# Fitting a helical minibinder to the loops of a phenylacetic acid degradation protein

The chemical problem at this site is that greasy and polar groups sit side by side on a surface made mostly of loops. The target, a phenylacetic acid degradation protein from Actinomycetes, presents phenylalanine, proline and leucine among charged side chains and exposed backbone. A binder has to cover the hydrocarbon without stranding polar groups away from water.

Target sequence: MTSIDTHANEPATHTNGAGTRADATVASRVNELTTVFERGLQENLGVGASLGIRLETAGDGYTQYYLDPNPATINAMFTVHGGVIATLMDTAMGSAVFTKLGDGVAYTTLELKVNFIRSVTLDGSRLTCEANAIHVGRRTATAEGRIVDGNGKLIAHGSTTILVLNPEQ

Starting minibinder, 79 residues: SEEDELINRLVRDLVKGDSEESVEEAAKFVSSMSEEEKRKVKRKIMKAFVDLVKSGGFSFEEQMKLIALLDEALKKIFN

A model of the two together, with the target as the first chain:
């Protein structure tokens, strides 16, 4: 199961002309994702740092992550492990849902489905995963994702069901 | 090209197990490059490595050792 530690805070809120609470919540969640991934990379901690998974951008129910194939991600046949592809997708899809969750609300993965379309070798181009939240309810959420290479070829796609962990309130 | 020759030497030296000099040369060569340029050179190194090791008839255990040496070298070259 995958979840994000939300203890990192801080501030940087942007209002667009409307200044809605939903916009402020998304901005706060995006800042938390950025902080968590930057700190993990800086301290060489967590699966993201270990595999080289990096956040590219995040928005309202949307994330984009990337991974450059590297020796930590491959087997002796020089192919990126399917588990690594799944980790990239799970990270992006969970993060997409996270951007729509309120303060103090956590999540955990209940189900992860990945369809592997093309293999990736050590010398392959950057892999980019786009993920979108499909539904974010009080108790459960769903998201989908797809991974393409530097030539736009589809590497994998999938979906997830996520348990929303609301605090007692 | 100078880049291609350096890369091929580096990879041969890695496979031979005597790469300290070519690792140092590669690190110097990329030191002034942008992150994008470094990423492209890294991919070229990995491609040359895959090509050489696949053609070399190495056992599974030998390939795993060579992958570990590549990982070490990439860390030294690109920090």

All structures here, and every judgment that binding rises, falls or holds, are computed rather than measured.

Helix 3 of the starting binder runs past target Arg126, Ser125, Asp123 and Leu122 to Phe78. Helix 4 lies against target Pro71, Ile74, Ala76 and Phe78. Each variant is built on, and compared with, the best design so far, which I call the template.

## The polar loop and the Ala76 backbone

In the modelled complex, the R43H/K47H/Q63V/D71F variant binds far less favorably than the starting design. In the template, binder Arg43 and Lys47 rest on target Ser125 and Asp123, Gln63 grazes target Ala76 and Phe78, and Asp71 meets target Pro71. The variant cannot be placed reliably, so there are no new contacts to read. Shorter, mostly neutral histidines may suit the aspartate-bearing loop poorly, but any of the changes could be responsible.

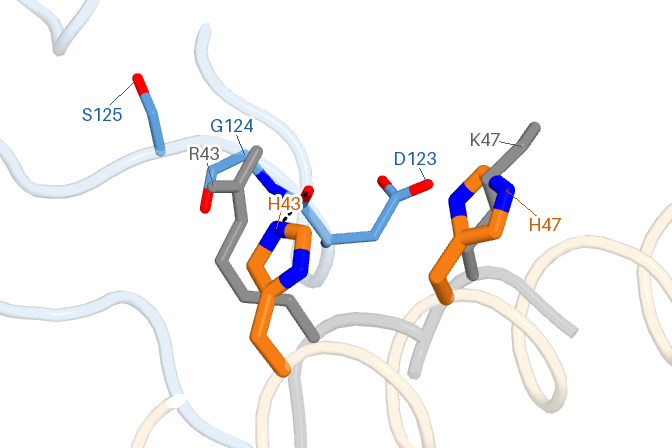
R43H and K47H beside target Asp123, Gly124 and Ser125, with old side chains gray, new ones orange and target residues blue. The close-ups each come from a single predicted structure, whose polar contacts are dashed; the discussion ignores those that don't recur across predictions.

The predicted consequence of Q63N is strengthened binding. Where the glutamine on helix 4 only brushed the surface, binder Asn63 hydrogen bonds to the backbone of target Ala76 and lies against Phe78. The amide is the same but its tether is one methylene shorter, which apparently puts it in register with the loop. This variant becomes the template.

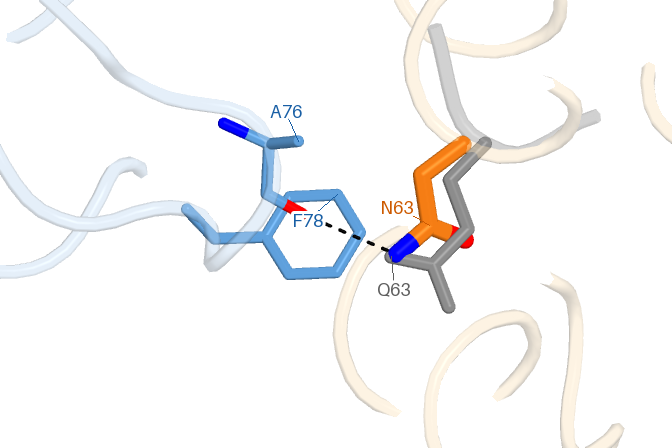
Q63N with target Ala76 and Phe78.

## The helix 4 face and its surroundings

In the R43L/F60A/M64I/L70V variant, predicted recognition of the target is far poorer than in the template. Binder Arg43 by now hydrogen bonds to the backbone of target Asp123 and contacts Gly124 and Ser125; leucine has no side-chain donor and hardly reaches Asp123. On helix 4, Ala60 nearly lets go of target Ala76, Ile64 stays on it, and Val70 shifts from target Pro71 to Phe78. Binder Ile67 also leaves target Pro71. The lost hydrogen bond and thinner packing are plausible causes, though I cannot separate them.

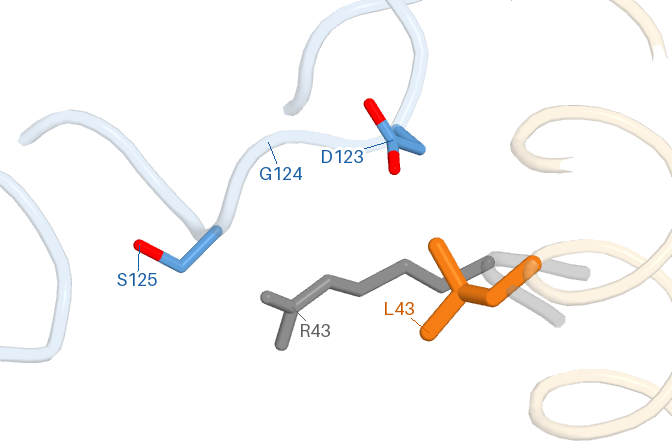
R43L with target Asp123, Gly124 and Ser125.

By the model's reckoning, the I67T variant is a weaker binder than the template. Binder Ile67 spans target Pro71, Ile74 and Phe78, whereas threonine keeps the proline and isoleucine but loses the phenylalanine. This hydrophobic stretch seems to need the reach and nonpolar surface of the larger side chain, so Ile67 stays.

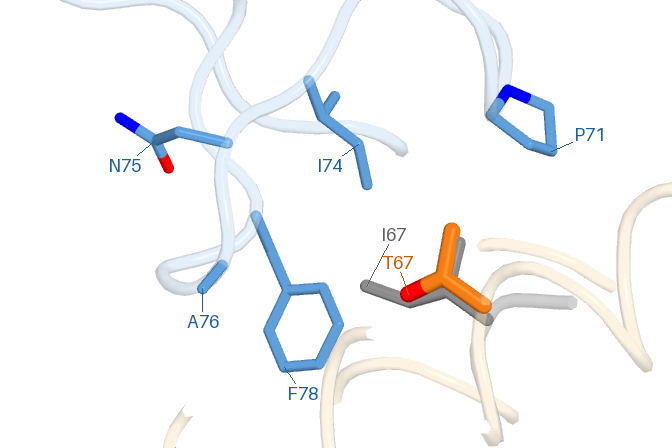
I67T with target Pro71, Ile74, Asn75, Ala76 and Phe78.

Our model suggests that V41L has little effect on recognition of the target. Position 41 is on binder helix 3, but neither valine nor leucine makes lasting contact from there. Elsewhere, binder Asn63 adds packing against target Ala76 and Arg43 slips off target Gly124, with no evident net effect. The template keeps valine.

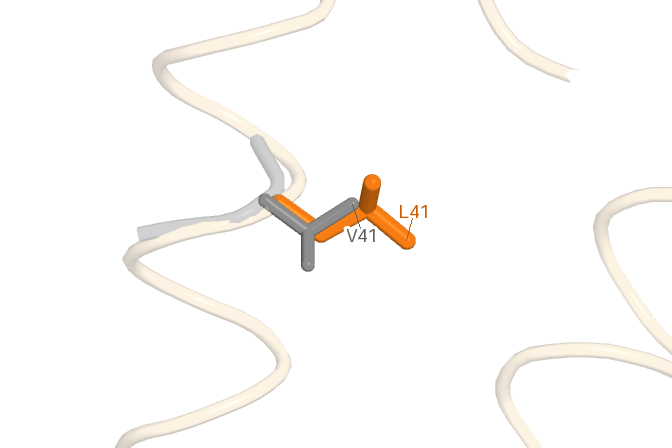
V41L, with no target residue near enough to be drawn.

The binder with L70V is expected to bind about as avidly as the template. Position 70 trades target Pro71 for Phe78. Binder Met46 and Val50 gain contact around target Asp123, while binder Lys54 and Asn63 leave target Phe78 and Arg43 leaves target Gly124. These shifts appear to cancel, so L70V alone does not account for the large drop in the earlier variant that contained it. Leucine is retained.

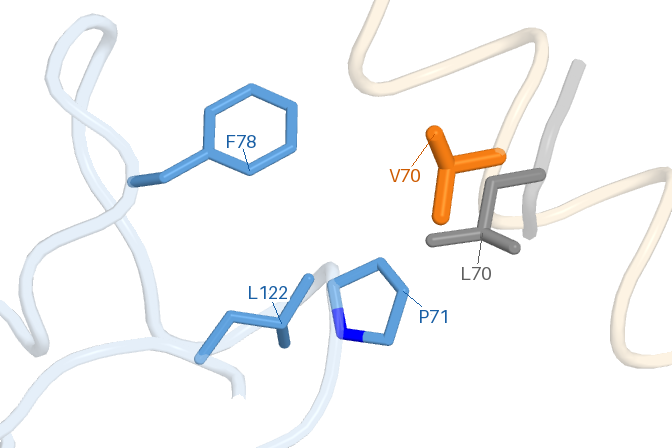
L70V with target Pro71, Phe78 and Leu122.

## Helix 3 along Leu122 and Asp123

In the computed complex, the D4E/M46Y variant binds more favorably than the template. Binder position 4, on helix 1, stays off the target with either acid. On helix 3, Met46 rested only on target Leu122, while Tyr46 extends across target Asn70, Pro71, Leu122 and Asp123. An aromatic ring is a natural partner for proline and leucine, and a hydroxyl tolerates a polar rim. That bridge is a reasonable explanation, although the two changes are not separated here. Both enter the template.

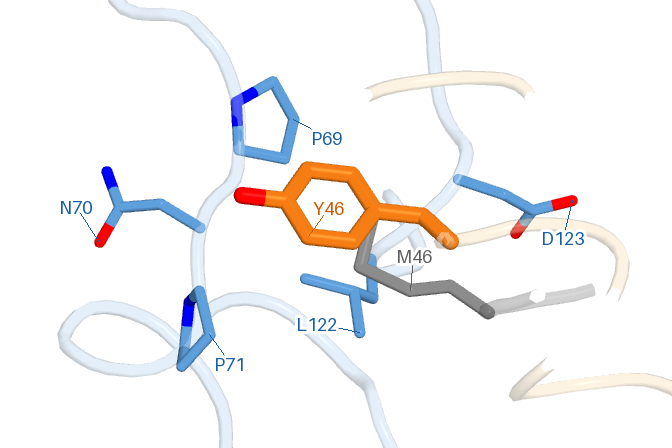
M46Y with target Pro69, Asn70, Pro71, Leu122 and Asp123.

R43M/F49Y/V50M/F60W results in weaker predicted binding. Binder Met43 still touches target Ser125 but cannot make arginine's hydrogen bond to the Asp123 backbone. Tyr49 only skims target Phe78, where phenylalanine sat snugly, and Trp60 keeps target Ala76 but loses the template's contact with Met77. Met50 actually widens its footprint, adding target Thr121 and Asp123 to Phe78 and Leu122. Whatever that is worth, it seems not to cover the losses, and the set is dropped.

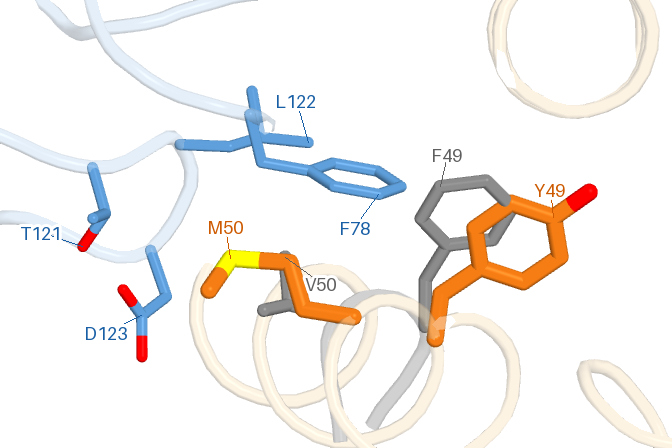
V50M and F49Y with target Phe78, Thr121, Leu122 and Asp123.

In the R39I/R43A/V53F/D71R variant, modelled recognition is much poorer than in the template. Binder Arg39 lay against target Asp68 and Arg126; isoleucine removes the like-charge pairing with Arg126, but the contacts too. Ala43 gives up the bond to target Asp123, and binder Asn63 loses its bond to target Ala76. Phe53 adds target Met77 to Phe78, and Arg71 stays on target Pro71. I suspect the extra aromatic packing cannot replace those backbone hydrogen bonds. The template stands.

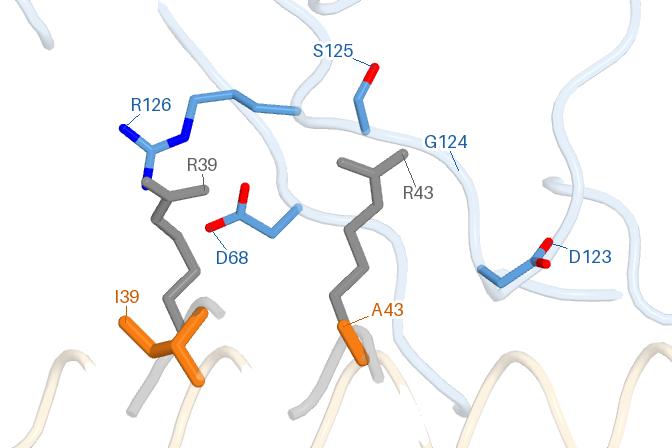
R43A and R39I with target Asp68, Asp123, Gly124, Ser125 and Arg126.

The model rates E35M/R39L/V50E/N79D a far weaker binder than the template. Binder positions 35 and 79 remain off the interface, and Leu39 keeps target Asp68 but not Arg126. Val50 sat on target Phe78 and Leu122; glutamate loses the leucine and brings a negative charge close to target Asp123. Binder Arg43 meanwhile abandons its backbone bond for a salt bridge with target Asp68, near the like-charged Arg126. An acid between a hydrophobic patch and another acid is a likely liability, though it is not tested alone. None of these changes is kept.

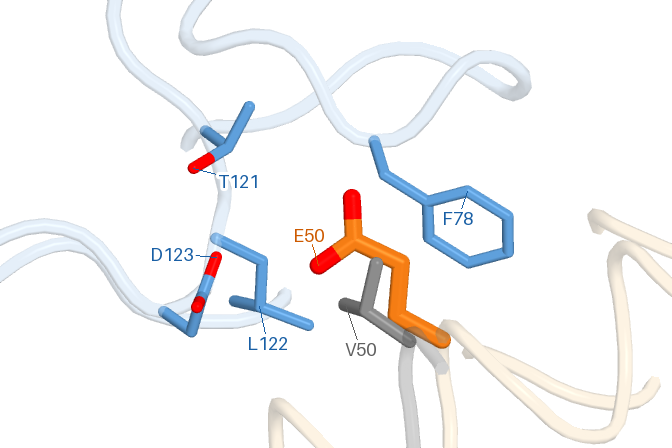
V50E with target Phe78, Thr121, Leu122 and Asp123.

## The Phe78 patch and the periphery

Our model suggests that R39V/F49W/N63V/L70K severely hinders recognition. In the template, binder Arg39 meets target Asp68 and Arg126, Phe49 and Asn63 flank target Phe78, and Leu70 now only grazes target Pro71 and Leu122. No trustworthy arrangement emerges for the variant, so the cause is uncertain. Valine cannot reproduce the Asn63 hydrogen bond to target Ala76, and tryptophan's bulk or lysine's charge could add to the trouble. The variant is set aside.

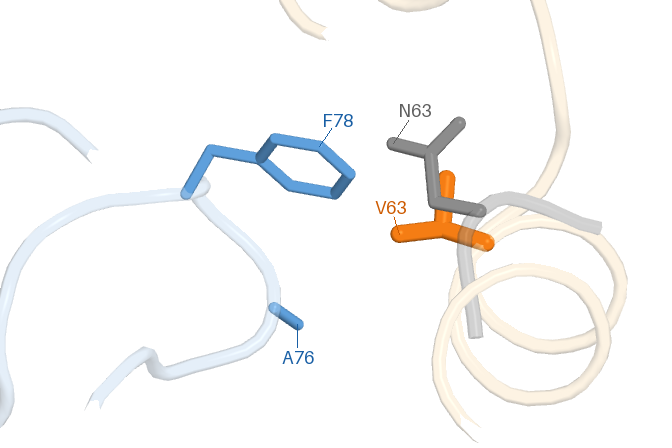
N63V with target Ala76 and Phe78.

The binder with E2L is predicted to hold the target about as avidly as the template. Position 2, at the start of helix 1, has no persistent target contact as either glutamate or leucine, which probably explains why losing a charge matters so little. Glutamate stays.

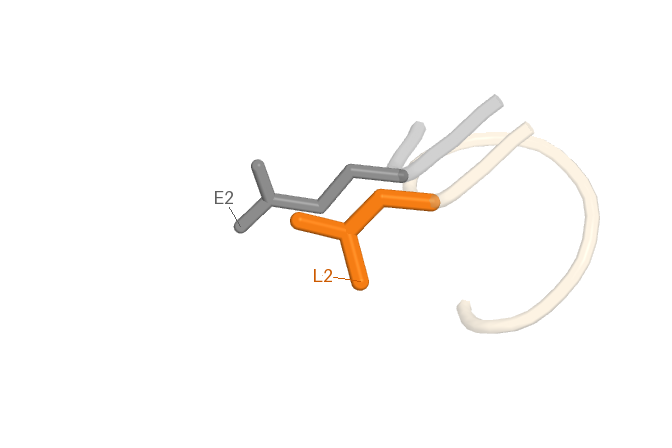
E2L, with no target residue close enough to be drawn.

In the modelled complex, the F60L/L70F/K75R/N79M variant binds far less favorably than the template. Binder Leu60 keeps target Ala76 but loses Met77, Phe70 gives up leucine's light touch on target Pro71 and Leu122, and positions 75 and 79 remain out of contact. Binder Arg43 exchanges packing on target Gly124 and Ser125 for new backbone hydrogen bonds to Pro69, Leu122 and Gly124, while Arg39 leaves target Arg126. These mixed gains and losses do not readily explain so large a fall. The template is unchanged.

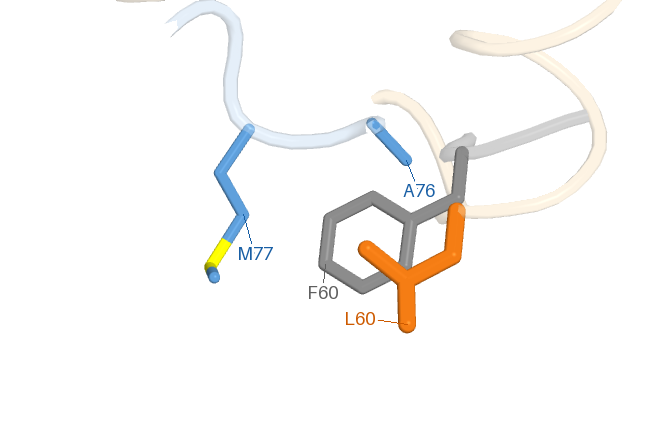
F60L with target Ala76 and Met77.

## Between Pro71 and Asp123

The computed consequence of D18K/V50I/D71A/K76L is stronger binding. Binder positions 18, in a loop, and 76, on helix 4, have no stable target contact before or after. Ile50 stays on target Phe78 and exchanges Leu122 for Asp123. Ala71 contacts target Pro71 as aspartate did, and binder Arg43 gains a hydrogen bond to the backbone of target Gly124. A slightly larger branched side chain, removal of a carboxylate beside proline, or the shift in charge could each contribute. All four changes pass into the template together.

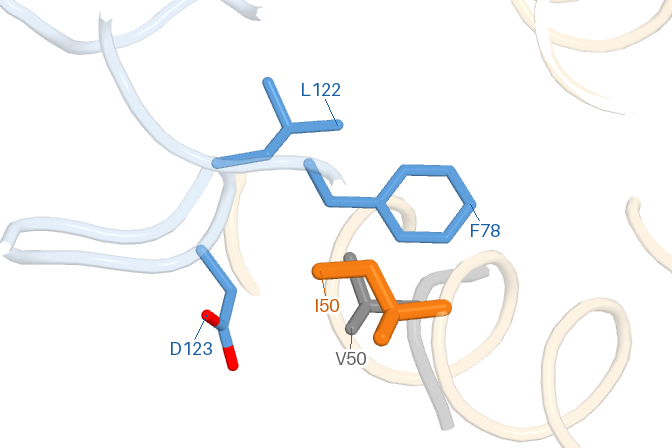
V50I with target Phe78, Leu122 and Asp123.

In the Y46V variant, predicted recognition is far poorer than in the template. Binder Tyr46 covers target Pro71, Leu122 and Asp123, and valine falls short of the proline. The disturbance spreads: binder Ile67 leaves target Pro71 and picks up Ala76, Phe60 comes off target Ala76, and Arg43 loses its bond to target Gly124. This single change supports the idea that the long aromatic side chain helps seat both helices. Tyrosine remains.

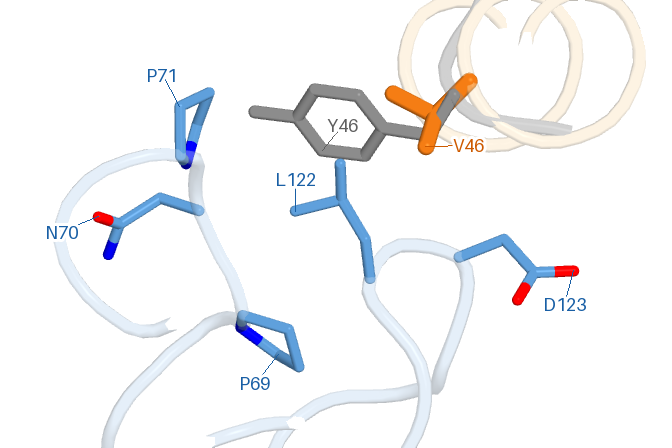
Y46V with target Pro69, Asn70, Pro71, Leu122 and Asp123.

By the model's reckoning, Y46I/I67D is a much weaker binder than the template. Both original side chains converge on target Pro71, with Tyr46 extending to target Leu122 and Asp123, and Ile67 to target Ile74 and Phe78. The variant finds no dependable docking position. The result fits the earlier single changes, since it shortens position 46 and puts a charge where even threonine was unfavorable, but their shares are unknown. Neither is adopted.

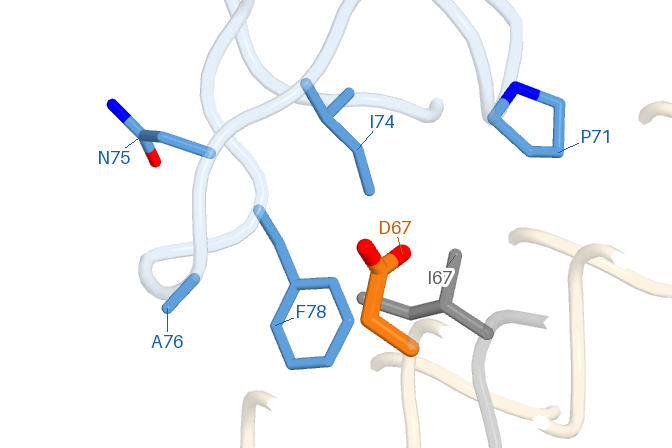
I67D with target Pro71, Ile74, Asn75, Ala76 and Phe78.

## The interface as a whole

The best design carries D4E/D18K/M46Y/V50I/Q63N/D71A/K76L. It is predicted to bind far better than the start, and its interface is modelled with confidence.

Final sequence: SEEEELINRLVRDLVKGKSEESVEEAAKFVSSMSEEEKRKVKRKIYKAFIDLVKSGGFSFEENMKLIALLAEALKLIFN

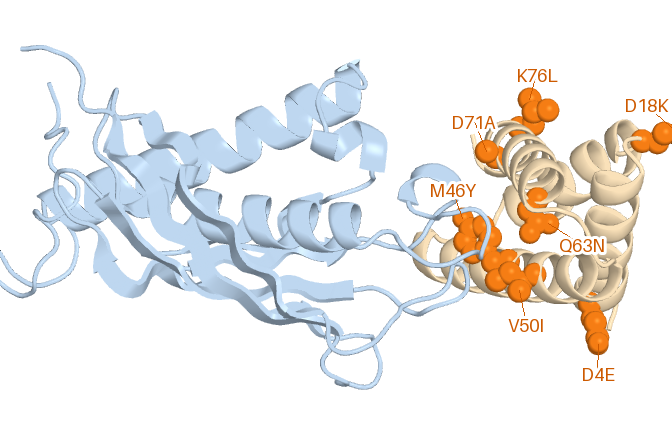
The whole final complex, with the target pale blue, the binder pale orange and side chains that differ from the start as orange spheres.

The predictions favor a hydrophobic center that links the target's separate patches. At binder position 46 that means a large aromatic residue, here tyrosine, reaching from target Pro71 to Leu122 and Asp123. At 67 it means a nonpolar side chain such as isoleucine, spanning target Pro71, Ile74 and Phe78. Binder Phe49, Ile50 and Val53 surround target Phe78, Phe60 covers target Ala76 and Met77, and Ala71 meets target Pro71, although these positions were only changed in combination.

Around that center, they favor polar side chains that reach the target's backbone: asparagine at binder 63 for target Ala76, and probably arginine at 43 for target Asp123 and Gly124. Every variant lacking Arg43 is predicted to be weaker, though each has other changes too.

They disfavor a short branched residue at binder 46, a polar one at 67 and, less certainly, an acid at 50 beside target Asp123. Leucine at binder 2 or 41 and valine at 70 make little predicted difference, so the positions to protect first are those that bridge the hydrophobic patches and bond to the loop backbones.